# Recognition of MinC by a nanobody

The target is the septum site-determining protein MinC from Bacillota, possibly a single domain of it: MHLRELRSNTPPGEEEGDDYPFGDMPGYSDTTLICRHLRSGQKVFCEGNLVILGDINPGAEVVAGGNIVVMGSLRGLAHAGAFGDETAIISAYRLSPTQLRIANHITRPPDGEVIVVSTPELARIRAGKVVIEKLKI

The starting nanobody is: QLQLVESGGGLVQPGGSLRLSCEASGFSVSTNSLYWYRQAPGKQRELVAFILSNGTTGYADSVKGRFTISRDNAKNTVYLQMNSLRPEDTAIYYCAKPNDDPRNPEDYWGKGTPVTVSS

Modelled complex:
Amino acid sequence: MHLRELRSNTPPGEEEGDDYPFGDMPGYSDTTLICRHLRSGQKVFCEGNLVILGDINPGAEVVAGGNIVVMGSLRGLAHAGAFGDETAIISAYRLSPTQLRIANHITRPPDGEVIVVSTPELARIRAGKVVIEKLKI
Amino acid sequence: QLQLVESGGGLVQPGGSLRLSCEASGFSVSTNSLYWYRQAPGKQRELVAFILSNGTTGYADSVKGRFTISRDNAKNTVYLQMNSLRPEDTAIYYCAKPNDDPRNPEDYWGKGTPVTVSS
């Protein structure tokens, strides 16, 4: 499965209405902030949203009931919407994971290729698939 | 080889209790995360509960307060204690181990143990 296969390419001014993809009220009241790197073997879970100021290295695993935001390089495993929330997102300053999971959907990088990631990105479910998009600010 | 064997399922009346077991072989439950999923007929498989290698547990809202996940490192087994069972808990329950090998992302799954909650 290829993390880069489906990216939004909507021209400016053709976007549909004021559809905020993150939702004003996503149903998660708690956000856990972690201010450190996660190394191989380290595992974290929170029921709500998870914000990490740091890198998630290969062999680390982060699981959230809600959304995951990594202000750093996400190179490990991340699982957002772990209990079935298909509206959950995963965002990273550099999104290069070993595996992404959103709800019950799993994606991984292609056949060991090194993917060059140059901009912040967002992963979410669209049409039943995990898609990677450039983060629109 | 890694194996997960679930047991403890069966027929129970609403309000009853069951304790599911997931016996692991080929790896240690003390240093690995283990997940319980369930799948009702015609439904997507859903994560019910998990225990991370550091002992942290998590639960779906639908079972929170009724189900408890635990582990016995000496028996290399993870348990799901299910109390106050409801008909909507009827499903096949699967134990799973996430595969953290980047070359092979497929999870390891047991064969499942069926749970039926009905009067």

The site spans several MinC strands and loops, with hydrophobic F45, V63 and F83 among charged K43, E47, E61, R101 and R108. Residues are numbered sequentially along each chain, not by an antibody scheme. Every structure and outcome here is computed, and none is measured.

At the start, binder F50 rests on all three hydrophobic residues. Also in CDR2, L52 lies along target K43, V44 and F45, and binder N54 hydrogen-bonds to the K43 backbone. In CDR1, Y35 hydrogen-bonds to target E61, while CDR3 reaches target Q99, R101 and R108. The framework adds contacts with target E47, A82, F83 and N104. All replacements are in the binder, and each mutant is compared with the parent sequence, the best design so far.

## 1. P98->I

P98, in CDR3, only grazes target E61 and R101. The mutant ranks far higher and becomes the parent sequence. I98 packs against target R101, probably because its branched hydrocarbon suits the nonpolar stretch of the arginine side chain. Removing proline may also let the loop settle more favorably.

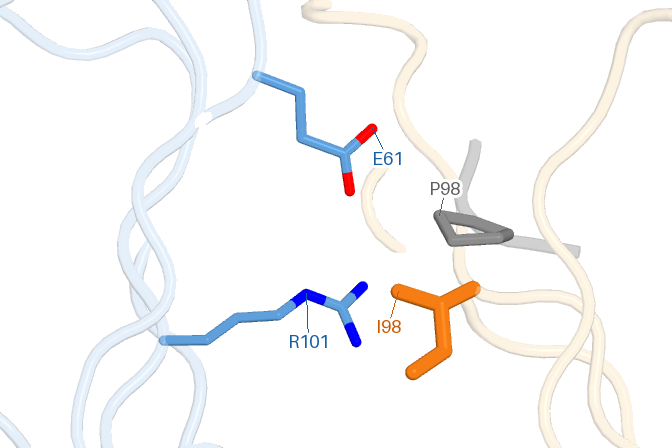
P98->I with target E61 and R101, showing the old side chain in gray, the new one in orange and target residues in blue. In every panel, a dashed line is a polar contact in that particular model; the text counts only contacts that most of the models share.

## 2. N99->S

N99, the next residue in CDR3, makes a backbone hydrogen bond with target Q99. Serine brings a large predicted loss and is not kept. S99 merely brushes target L77, Q99 and R101, and the bond is gone. In this sequence, the shorter side chain seems not to hold the backbone in position.

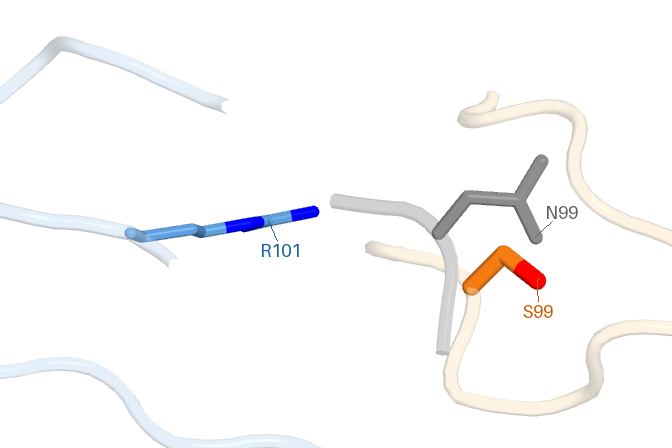
N99->S beside target R101.

## 3. D100->N

D100, in CDR3, has marginal contact with target K43 and L77. Predicted affinity is lower, so aspartate stays. Yet N100 hydrogen-bonds to target T98 and the backbone of G59 and A60, and packs against G59 and L77. These added contacts do not explain the result, though losing a negative charge near target K43 may outweigh them.

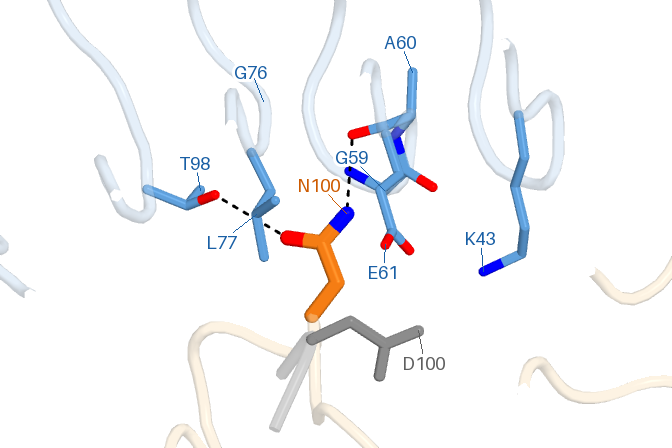
D100->N among target K43, G59, A60, L77 and T98.

## 4. R103->G

R103, in CDR3, has no lasting contact with MinC. The mutant ranks about level with the parent sequence, which is retained. G103 makes no steady contact either, and binder P105 loses its packing against target R108. Neither that packing nor the binder arginine appears essential here.

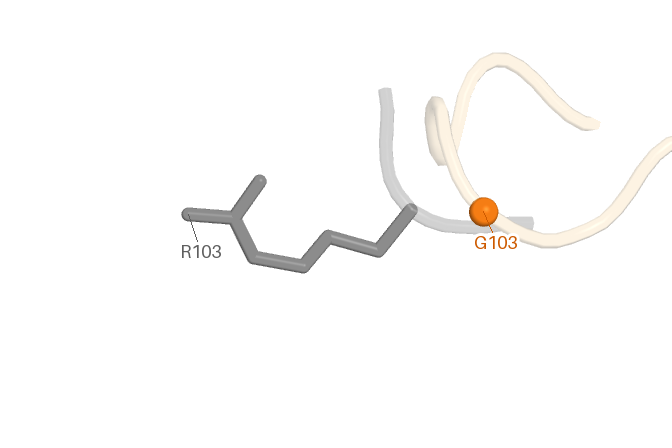
R103->G, with no target residue near enough to draw.

## 5. L52->V + I98->V + D100->S

In the parent sequence, L52 of CDR2 rests against target K43. In CDR3, I98 leans on target R101 and D100 skims target K43 and L77. The mutant ranks far lower and is dropped. It cannot be placed reliably on MinC. Two shortened hydrophobic side chains and a lost charge could each contribute, but their effects cannot be separated.

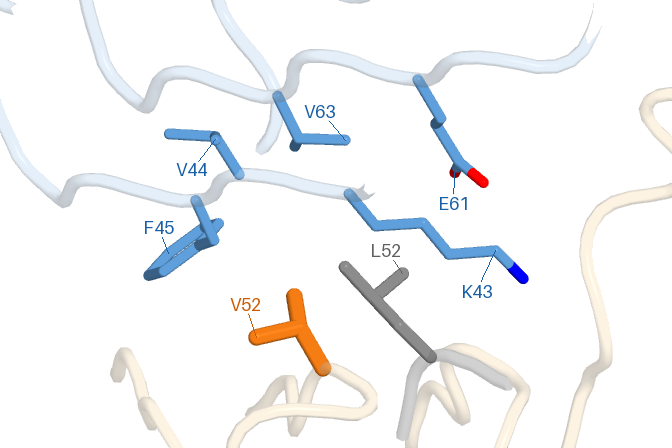
L52->V with target K43, V44, F45, E61 and V63.

## 6. T57->V

T57, in CDR2, lightly touches target F45. Predicted affinity is essentially unchanged, and threonine stays. V57 makes the same glancing contact. Valine has nearly the shape of threonine, with a methyl in place of the hydroxyl, so that hydroxyl probably contributes little.

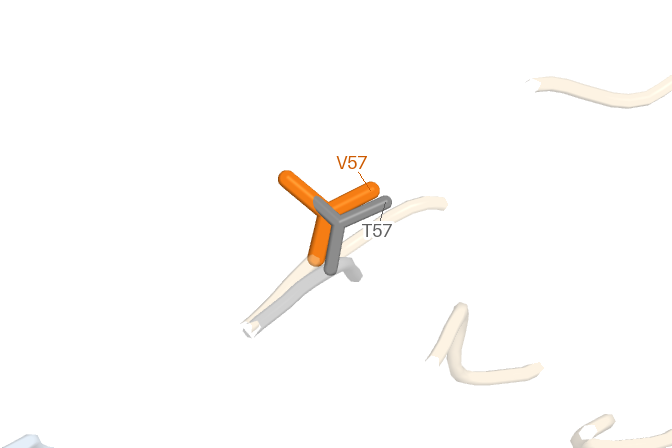
T57->V, with no target residue within drawing range.

## 7. Y35->F + N54->F + D107->T

Y35 of CDR1 hydrogen-bonds to target E61, and D107 of CDR3 forms a salt bridge with target R101. N54 of CDR2 lies against target K43 and bonds to its backbone. The result is a large predicted loss, and the parent sequence stands. No dependable binding geometry emerges. Each replacement removes a group used in a polar contact, which plausibly explains the loss without singling one out.

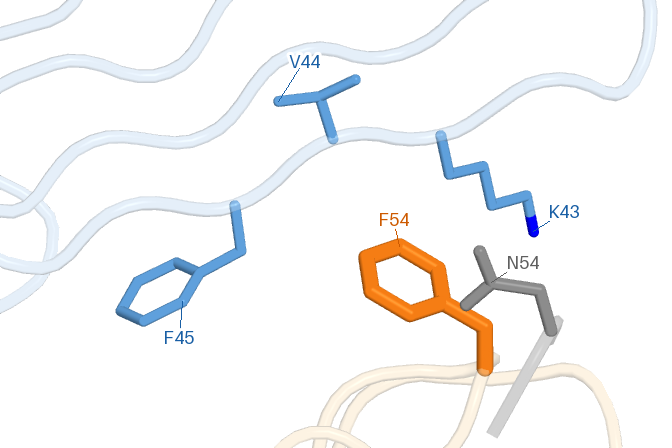
N54->F beside target K43, V44 and F45.

## 8. L34->M + I98->D + N99->S

L34, in CDR1, has no steady target contact. In CDR3, I98 packs against target R101 and N99 makes its backbone bond with target Q99. This combination ranks far lower and is set aside. Its placement on MinC is uncertain. N99->S is already costly alone, and D98 gives up a hydrophobic side chain. Any attraction between that aspartate and target R101 seems insufficient to compensate.

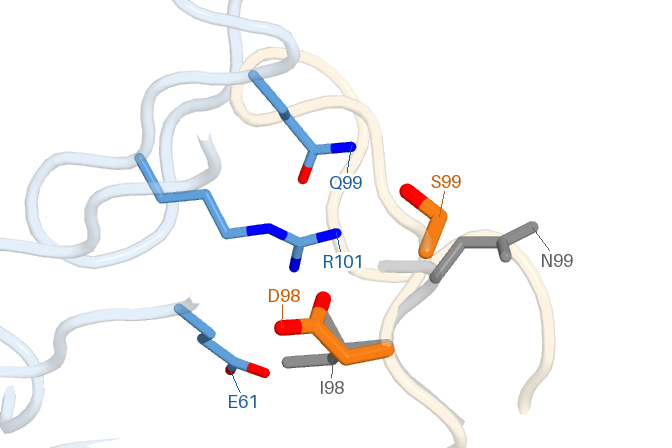
I98->D + N99->S laid onto the earlier design's pose, with target E61, Q99 and R101.

## 9. I98->E + P102->L + P105->Y

All three positions lie in CDR3, where I98 meets target R101, P102 grazes target T98 and P105 rests on target R108. Predicted affinity is far lower, and none of the replacements is kept. There is no trustworthy model of the new contacts. Removing two prolines while charging a hydrophobic position may disturb both the loop's shape and its packing.

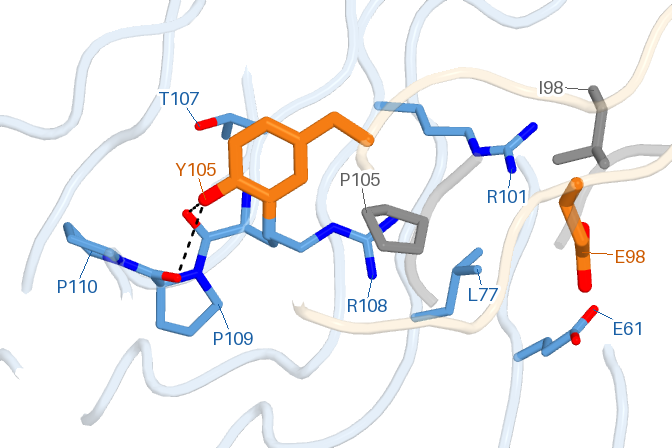
I98->E + P105->Y with target residues including E61, L77, R101 and R108.

## 10. S53->D

S53, in CDR2, makes only faint contact with target K43. The mutant ranks far lower, so serine remains. D53 packs against the lysine, but neighboring binder N54 loses its hydrogen bond to the K43 backbone. An acid beside a lysine looks complementary, yet here it appears to displace a more valuable interaction.

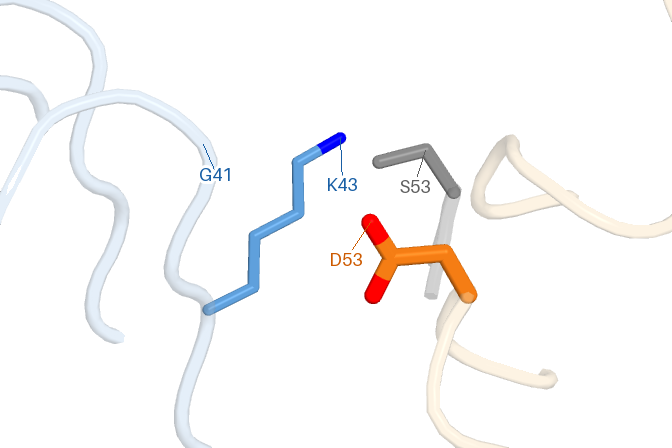
S53->D with target G41 and K43.

## 11. N54->Y + T57->W + I98->M

Binder N54 packs against target K43 and bonds to its backbone, T57 brushes target F45, and I98 sits against target R101. A large predicted loss leaves the parent sequence in place. The complex has no well-defined arrangement. Two bulky aromatics may crowd CDR2 and cost it the N54 bond, although the methionine could also be responsible.

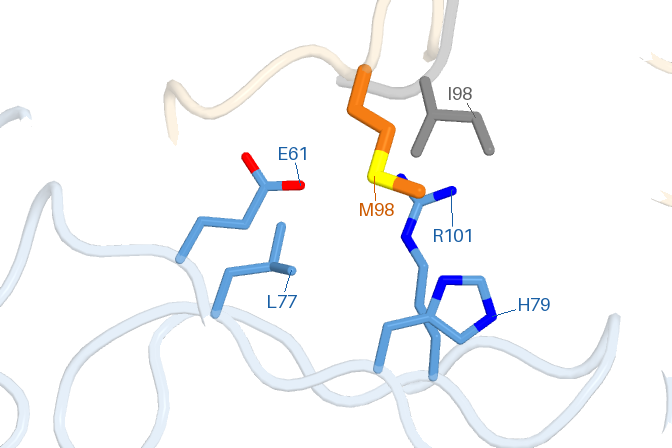
I98->M with target E61, L77, H79 and R101.

## 12. S28->T + N99->S + R103->G

Neither S28 in CDR1 nor R103 in CDR3 contacts MinC steadily, while binder N99 has its backbone bond with target Q99. The mutant ranks higher, and all three replacements enter the parent sequence.

S99 now makes backbone hydrogen bonds with both Q99 and R101 of the target, while T28 and G103 find no steady partner. Binder Y35 shifts its hydrogen bond from target E61 to R101, and binder D107 gains a salt bridge with target R108. Binder L47 loses its packing against target A82, as does binder T56 against target F45.

Alone, N99->S is a large predicted loss and R103->G is neutral, so the gain depends on the combination. Glycine may give CDR3 the flexibility to use serine productively, but S28->T is never tested alone and may contribute too.

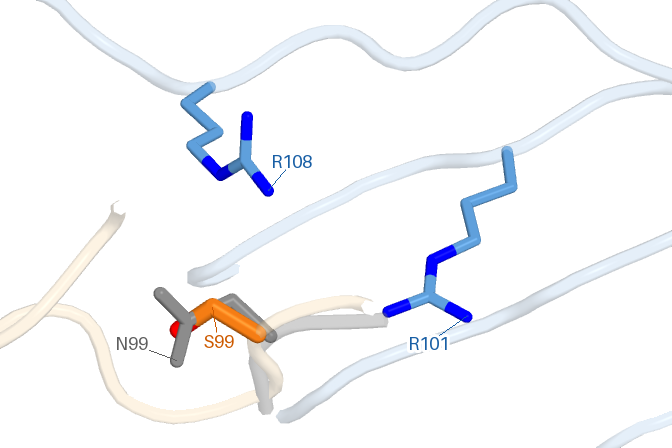
N99->S with target R101 and R108.

## 13. T28->S + N32->S + L34->M

None of these CDR1 residues has a persistent contact with MinC. Predicted affinity is lower, and the parent sequence is unchanged. The new residues are equally detached, so contacts offer no explanation. An indirect effect on loop shape is possible, but the loss cannot be assigned to the reversal at position 28.

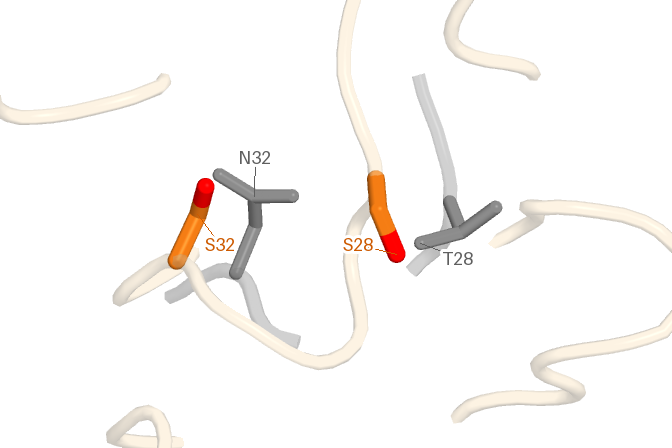
T28->S + N32->S, with no target residue close enough to show.

## 14. S99->V + P102->G + D107->E

In CDR3, S99 makes backbone bonds with target Q99 and R101, P102 packs against target T98, and D107 pairs with target R108. The mutant ranks far lower and is discarded. No reliable docking is found. A branched side chain, a looser backbone and a longer acid could each upset the loop's fit, even though its charge is conserved.

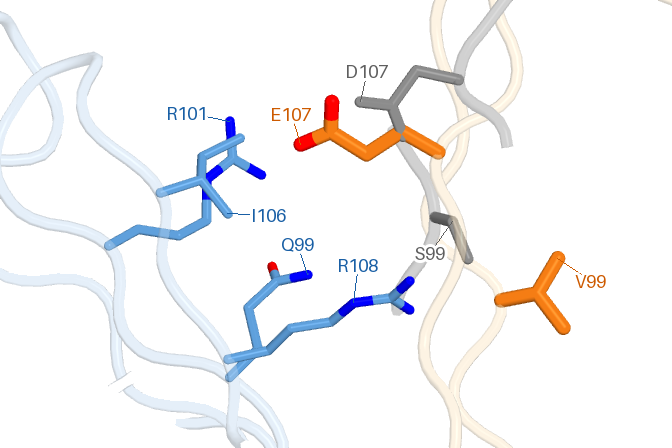
S99->V + D107->E with target Q99, R101, I106 and R108.

## 15. L52->F

L52, in CDR2, lies against target K43. Phenylalanine gives a predicted loss and is not carried forward. Its ring reaches target K43, V44, F45, E61 and V63, and binder Y35 regains its bond to target E61. The broader contact does not account for the lower rank, though the rigid ring may fit less comfortably than leucine.

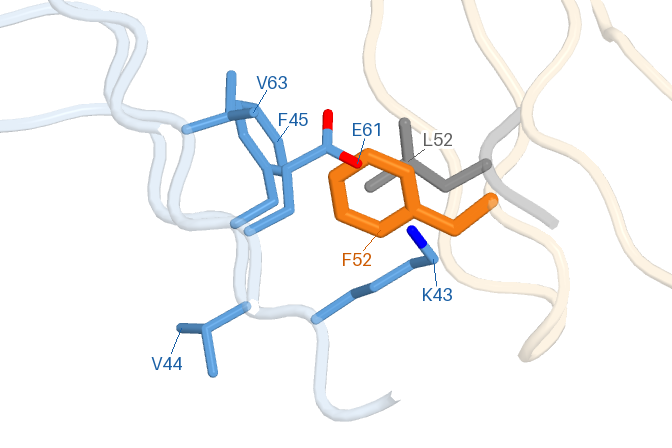
L52->F among target K43, V44, F45, E61 and V63.

## 16. L52->D

The same leucine, resting on target K43, becomes a short, charged residue. Predicted affinity is far lower, and leucine stays. The mutant has no convincing position on MinC. Aspartate probably sacrifices nonpolar packing and brings a negative charge near target E61. Together with the phenylalanine result, this suggests a preference for a medium-sized aliphatic side chain.

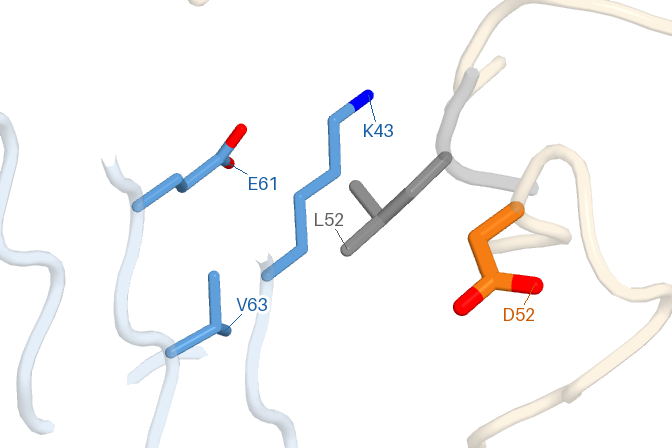
L52->D with target K43, E61 and V63.

## The resulting design

The best design is mutant 12, which carries S28->T + P98->I + N99->S + R103->G. It ranks far higher than the starting nanobody, and its interface is predicted with moderate confidence.

Its sequence is: QLQLVESGGGLVQPGGSLRLSCEASGFTVSTNSLYWYRQAPGKQRELVAFILSNGTTGYADSVKGRFTISRDNAKNTVYLQMNSLRPEDTAIYYCAKISDDPGNPEDYWGKGTPVTVSS

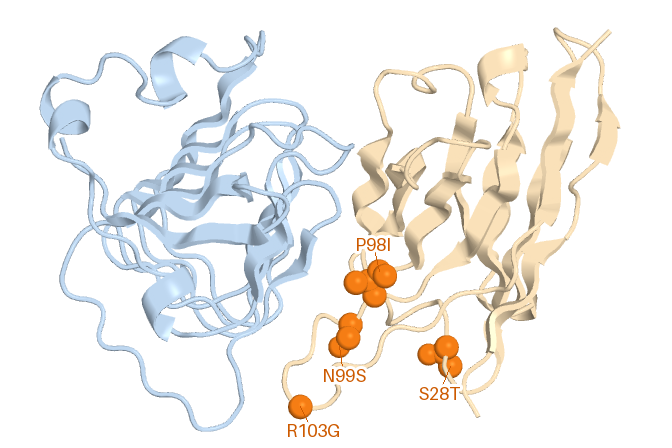
The whole final complex, with MinC in pale blue, the nanobody in pale orange and the side chains that differ from the start as orange spheres.

## What MinC wants from a binder

The predictions favor hydrophobic cover for target F45, V63 and F83, supplied by the aromatic binder F50 with help from L47 and A60. Around it, binder Y35 hydrogen-bonds to target R101, binder R45 makes a backbone bond with target N104, and binder K64 pairs with target E47. These roles rest on modelled contacts, since none of these binder residues is varied alone.

In CDR2, the favored arrangement at target K43 is leucine at 52, a small neutral serine at 53 and an asparagine at 54 that can bond to the backbone. Position 57 tolerates valine as well as threonine.

In CDR3, isoleucine at 98, introduced against target R101, gives the only predicted gain from a single replacement. Position 99 is favored when it supports backbone bonding to the target strand bearing Q99 and R101, which serine achieves here only alongside T28 and G103. Aspartate is preferred to asparagine at 100, where it forms a salt bridge with target K43 despite the like charge of target E61 nearby. Binder P102 against target T98 and binder D107 paired with target R108 complete the modelled fit.

The predictions argue against aspartate at binder positions 52 or 53, phenylalanine at 52, and stripping the polar contacts of 35, 54 and 107 together. Combinations that replace I98 or P102 also rank far lower, though neither position is isolated in them. Overall, the predictions favor preserving backbone hydrogen bonds and a close fit over simply adding contacts.